Reading a nanobody interface with a DUF2795 protein

The starting design was a nanobody (VHH) modelled against a DUF2795 domain-containing protein from Pseudonocardiaceae. Every structure and effect on binding described here came from a computer prediction, and none was measured.

Starting nanobody: QVQLVESGGGSVQAGGSLRLSCAASGVLDDNTVMGWFRQAPGKQREFVAAIIVGTGFEYYADSVKGRFTITRDNAKNTMYLQMDSLKPEDTAVYYCNALSVGYGGRVEDYWGQGTQVTVSS

Target, possibly one domain of the full protein: MVSVVINVDSMAGAVPVTRFEILDAVEGAFVRRPVTKSELLESARDAGARVELLATLNRLRDRRFSNARDLWADLEDVPVDR

Numbering runs sequentially along each chain, without an antibody scheme. The nanobody sat on a largely helical surface. In CDR1, N31 and the backbone of D30 hydrogen-bonded to target N58, while V33 rested on target A55. Framework residue F47 covered target V51. In CDR2, I52 lay against target L41 and N58, and F57 against target L41, E42 and R45. Binder Y59 met target R45 and L54 and hydrogen-bonded to the backbone of target A49. In CDR3, L99 touched target V51 and E52, and V101 touched target A55. Binder Y103 leaned on the target's loop residue D77, which also formed a hydrogen bond with the backbone of binder G104.

Round 1. T55N replaced a CDR2 threonine that only grazed target N58. The substitution was predicted to improve binding and entered the working design. The asparagine lightly touched target L41 and N58, and the pose shifted. Binder Y59 gained contact with target A49 and a hydrogen bond to the backbone of target G48, while binder D30 lost its bond to N58. The benefit may have come from this resettling more than from the asparagine's own contacts.

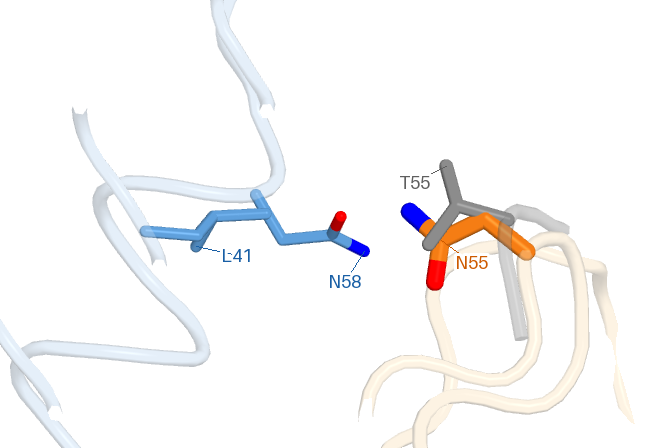
T55N beside target L41 and N58, with the old side chain gray, the new one orange and target residues blue. Only one of the repeated predictions is pictured each time, with dashes for its possible hydrogen bonds; the discussion ignores those that don't recur across predictions.

Round 2. G54D changed a CDR2 glycine with no stable target contact, and G104P changed the CDR3 glycine whose backbone bonded to target D77. Predicted binding was about the same, and neither was kept. D54 hydrogen-bonded to target N58. Proline, which has no backbone NH, only brushed D77, but the backbone of binder G105 picked up a bond to that residue and perhaps compensated.

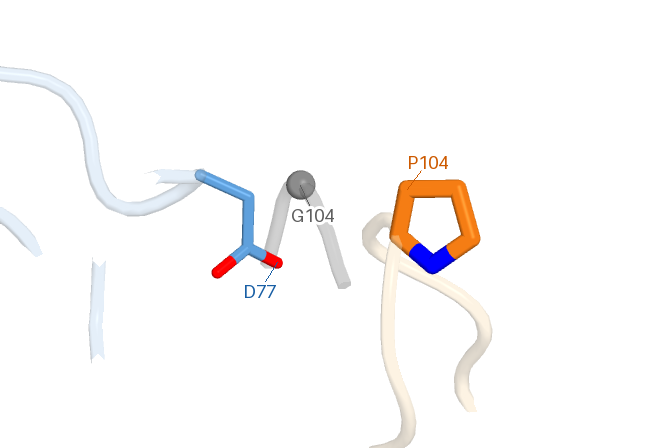
G104P near target D77, with the old binder overlaid on the new pose.

Round 3. V33I enlarged the CDR1 valine resting on target A55. This was expected to hurt, so valine stayed. The variant could not be placed reliably on the target, leaving no new contacts to interpret. One possibility is that the space against the helix was too tight for an extra carbon.

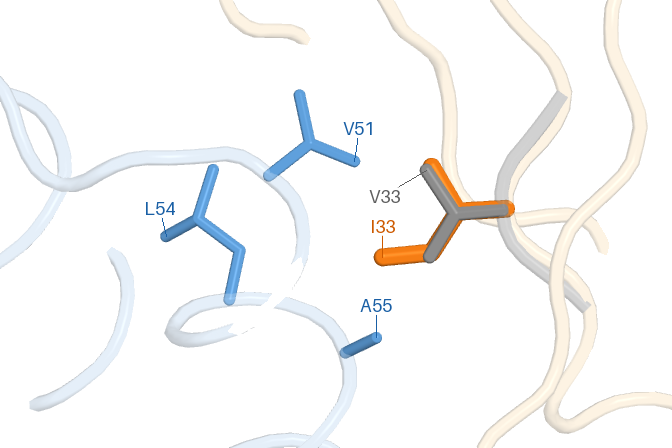
V33I overlaid on the earlier design's pose, with target V51, L54 and A55.

Round 4. L99H and V107T altered CDR3, where the leucine lay against target V51 and E52 and the valine had no lasting contact. The pair came out far behind in the prediction and was dropped. No dependable pose emerged. A polar ring may fit poorly where leucine met V51, although the effect of V107T could not be separated.

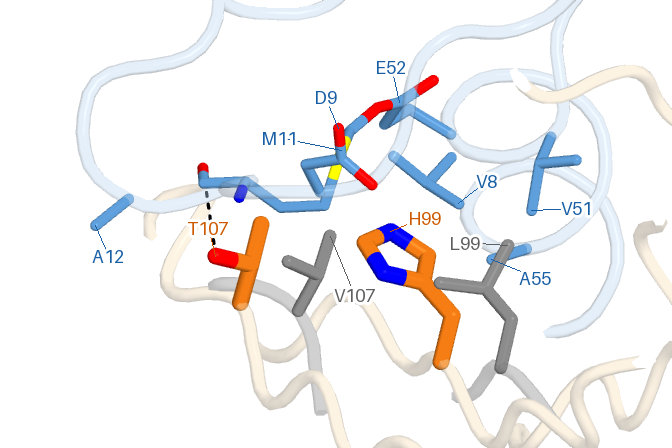
L99H and V107T, with target residues including M11, V51, E52 and A55.

Round 5. L99I exchanged the same leucine, still touching target V51 and E52, for its isomer. It was predicted to weaken binding, and leucine remained. Isoleucine reached E52 but not V51. In the shifted pose, binder N31 and Y59 lost their hydrogen bonds to target N58 and G48, respectively, and binder F57 left target R45. Since both isomers are hydrophobic, branching closer to the backbone was the likely difficulty.

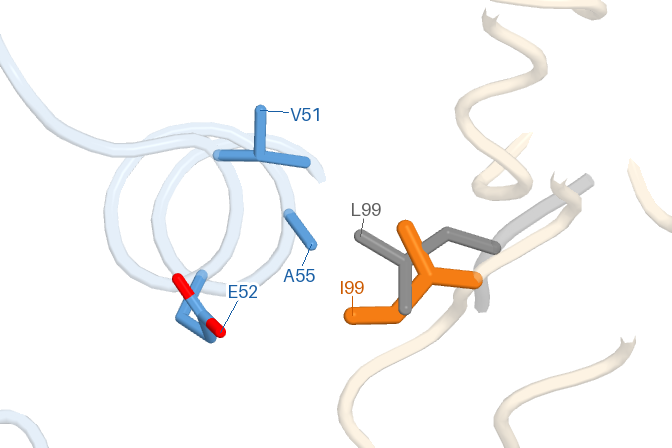
L99I with target V51, E52 and A55.

Round 6. D109M replaced a CDR3 aspartate that skimmed target M11. Expected affinity hardly moved, and the working design was unchanged. Methionine settled against M11 and, as the pose shifted, binder V101 reached target E52. However, binder Y59 lost its bond to target G48 and its packing against target A49, so gains and losses may have cancelled.

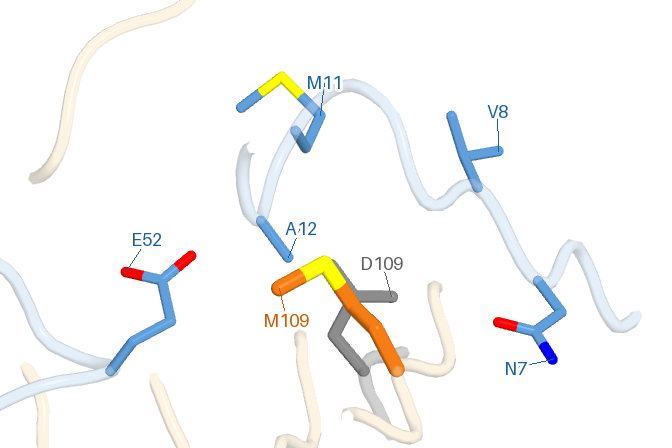
D109M with target N7, V8, M11, A12 and E52.

Round 7. V33Y changed the valine on target A55, and V107M changed one with no stable partner. Together they were predicted to impair binding severely, and both were discarded. The model found no trustworthy placement. Crowding at position 33 would agree with round 3, as tyrosine is much larger than valine, but V107M may also have contributed.

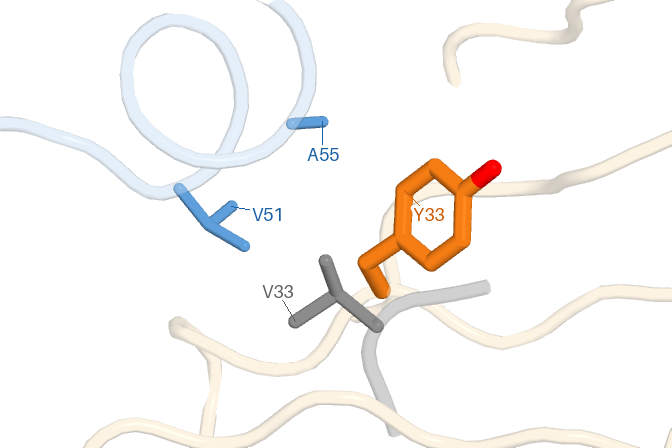
V33Y with target V51 and A55.

Round 8. G105M gave a side chain to a CDR3 glycine that lightly touched target D77. It was expected to enhance affinity and was carried forward. With a shift in pose, methionine lay across target T56, D77 and V78, and its backbone hydrogen-bonded to D77. The flexible, nonpolar chain probably filled space between the target's helix and loop that glycine had left empty.

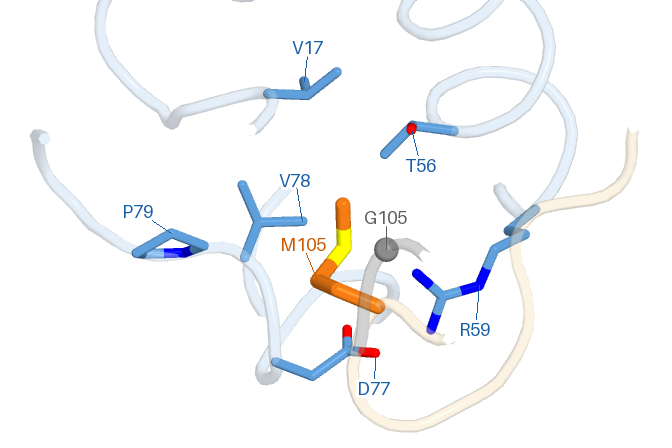
G105M among target V17, T56, R59, D77, V78 and P79.

Round 9. D30I replaced a CDR1 residue now only grazing target N58, and L99K replaced the leucine on target V51 and E52. The pair came out about level in the prediction and was not adopted. I30 remained a glancing contact. In a shifted pose, K99 kept leucine's partners and added a salt bridge to E52. Its long hydrocarbon stem may have stood in for leucine, with the cost of stripping water from the charges offsetting their attraction.

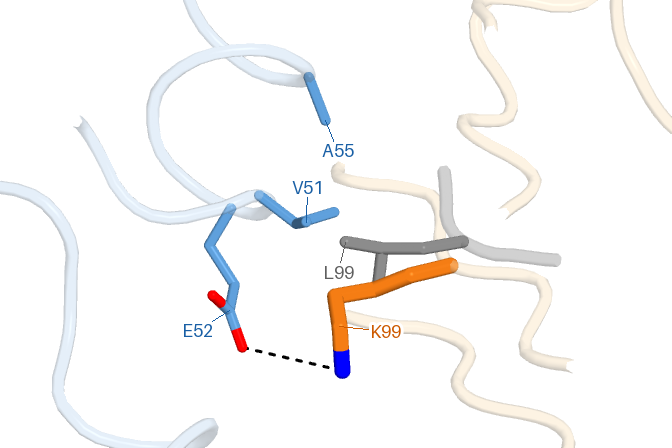
L99K with target V51, E52 and A55.

Round 10. N55E changed the CDR2 asparagine, which by now hydrogen-bonded to target N58. This was expected to reduce affinity sharply, so asparagine stayed. Glutamate turned to target K37 and formed a salt bridge. Meanwhile, binder N31 lost its bond to N58, and binder Y59 lost its bond to target G48 and its packing against target A49. The new charge pair apparently came at the expense of a more useful network.

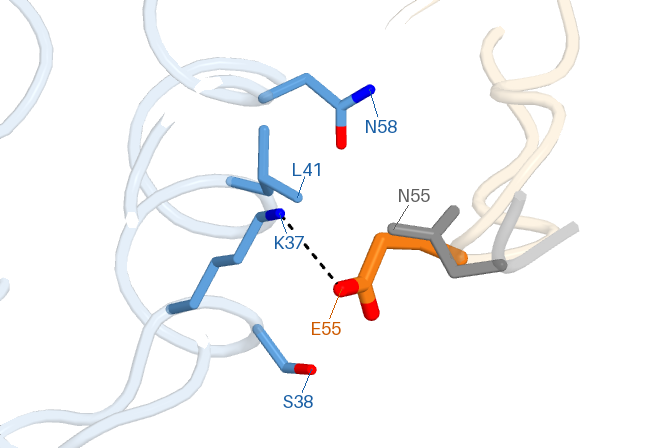
N55E with target K37, S38, L41 and N58.

Round 11. E58L replaced a CDR2 glutamate that brushed target R45, and E108D shortened a CDR3 glutamate with no steady partner. The pair was predicted to strengthen binding, and both joined the working design. The pose shifted and the backbone of L58 hydrogen-bonded to R45, while D108 still lacked a stable contact. Better seating of CDR2 is a plausible reason, though neither substitution was tested alone.

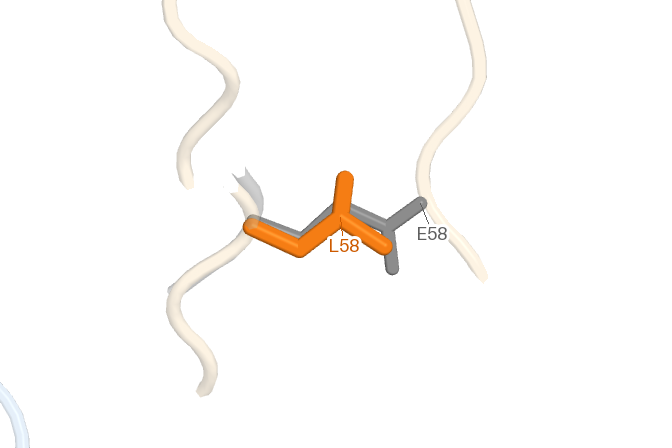
E58L, with no target residue near enough to be drawn.

Round 12. L99K again replaced the leucine on target V51 and E52, this time with M105H at the methionine spanning target T56, D77 and V78. The variant came out behind in the prediction and was set aside. As the pose shifted, K99 formed its salt bridge with E52, which binder V101 also reached. H105 touched target P16 in place of methionine's partners and lacked the backbone bond to D77. Because L99K had been tolerated in round 9, albeit in different company, losing methionine seemed the likelier cause.

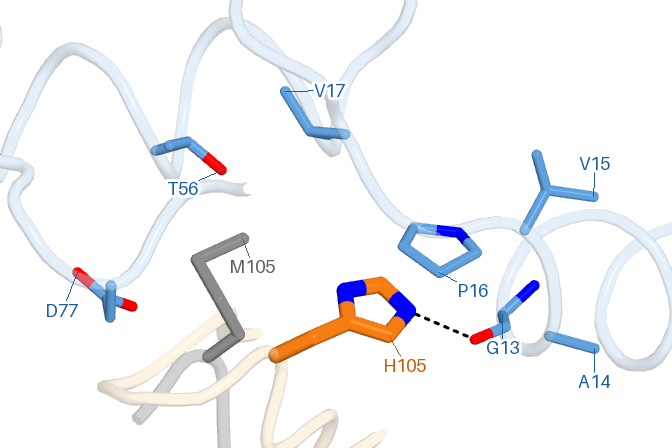
M105H with target residues including P16, V17, T56 and D77.

Round 13. I52V trimmed the CDR2 isoleucine against target L41 and N58, while G104E replaced the glycine bonded to target D77. The combination was predicted to impair binding and was not kept. The nanobody adopted a different pose, with V52 on target V51 and E104 making no lasting contact. Either substitution could have loosened an anchor for the earlier arrangement.

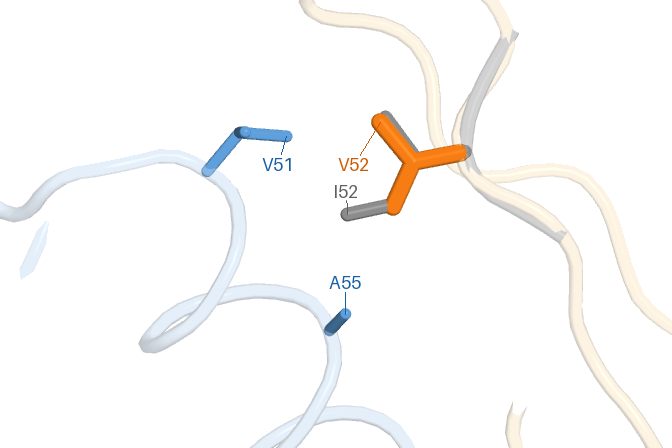
I52V near target V51 and A55, with the old binder overlaid on the new pose.

Round 14. G54D returned at the glycine without a stable partner, alongside Y59H. The tyrosine had covered target R45, G48, A49 and L54, hydrogen-bonding to the backbones of G48 and A49. The pair was expected to help, and this variant became the working design. D54 bonded to target N58, the smaller H59 retained only R45 and L54, and binder L99 lost contact with target V51. The added bond may have outweighed these losses, but it had also formed in round 2 without a net gain, so the contacts did not fully explain the result.

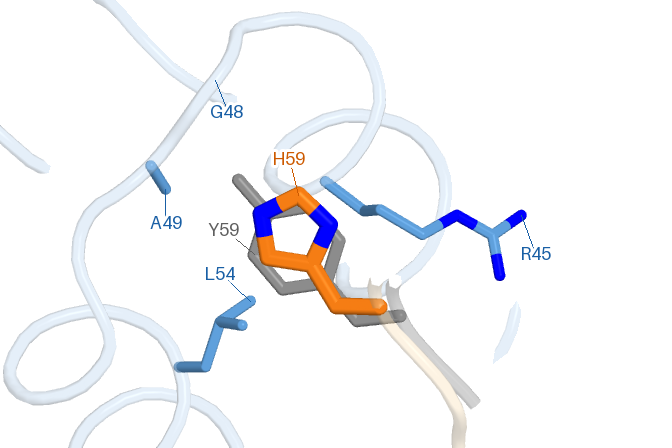
Y59H with target R45, G48, A49 and L54.

Round 15. L58E and H59Y restored the starting residues at the leucine whose backbone bonded to target R45 and the histidine touching target R45 and L54. The reversal was predicted to weaken binding, so L58 and H59 remained. Tyrosine recovered its contacts with target G48 and A49, but E58 only grazed R45, and binder framework residue F37 lost contact with target V51. Those losses may have mattered more than tyrosine's wider reach.

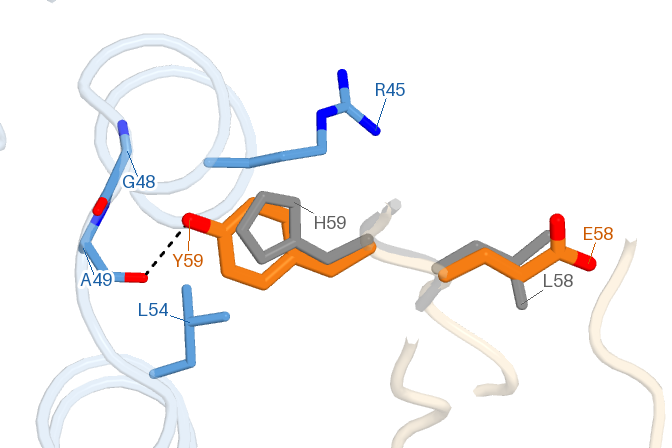
H59Y and L58E with target R45, G48, A49 and L54.

Round 16. N31T changed the CDR1 asparagine bonded to target N58, and G104E again changed the glycine bonded to target D77. In the prediction this pair fell far behind, and it was rejected. The pose was different, and neither new residue held a steady contact. Losing hydrogen bonds in separate loops probably removed restraints on the nanobody's orientation.

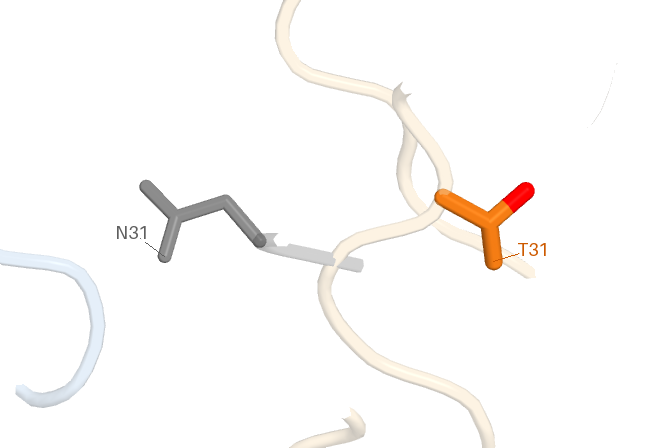
N31T, with the old binder overlaid on the new pose and no target residue near enough to be drawn.

The best design in the series was the one from round 14, carrying G54D, T55N, E58L, Y59H, G105M and E108D. It came out far ahead of the start in the prediction, and its interface was modelled with confidence.

Final nanobody: QVQLVESGGGSVQAGGSLRLSCAASGVLDDNTVMGWFRQAPGKQREFVAAIIVDNGFLHYADSVKGRFTITRDNAKNTMYLQMDSLKPEDTAVYYCNALSVGYGMRVDDYWGQGTQVTVSS

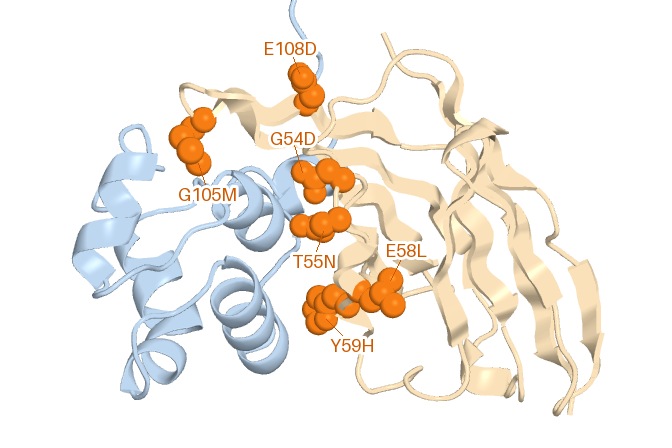
The whole final complex, with the target pale blue, the binder pale orange and side chains that differ from the start as orange spheres.

Against this target, the predictions favored nonpolar contacts along the helices, bordered by hydrogen bonds. Binder V33, F37 and F47 covered target V51, with V33 and V101 on target A55, while binder I52 and F57 lay over target L41. Short polar side chains at binder N31, D54 and N55 bonded to target N58. Leucine at binder position 58 and histidine at 59 were favored together beside target R45. At the target's D77 loop, the preferred binder arrangement was aromatic Y103, glycine at 104 and a flexible, hydrophobic methionine at 105. Binder position 99 suited leucine and appeared to tolerate lysine.

The predictions argued against extra bulk at binder position 33, isoleucine at 99 and glutamate at 55. Variants containing T31, V52, H99, E104 or H105 also fell behind, though each was seen only alongside another substitution. An added salt bridge or hydrophobic contact was not enough on its own, and the favored designs kept their hold on both target N58 and the D77 loop.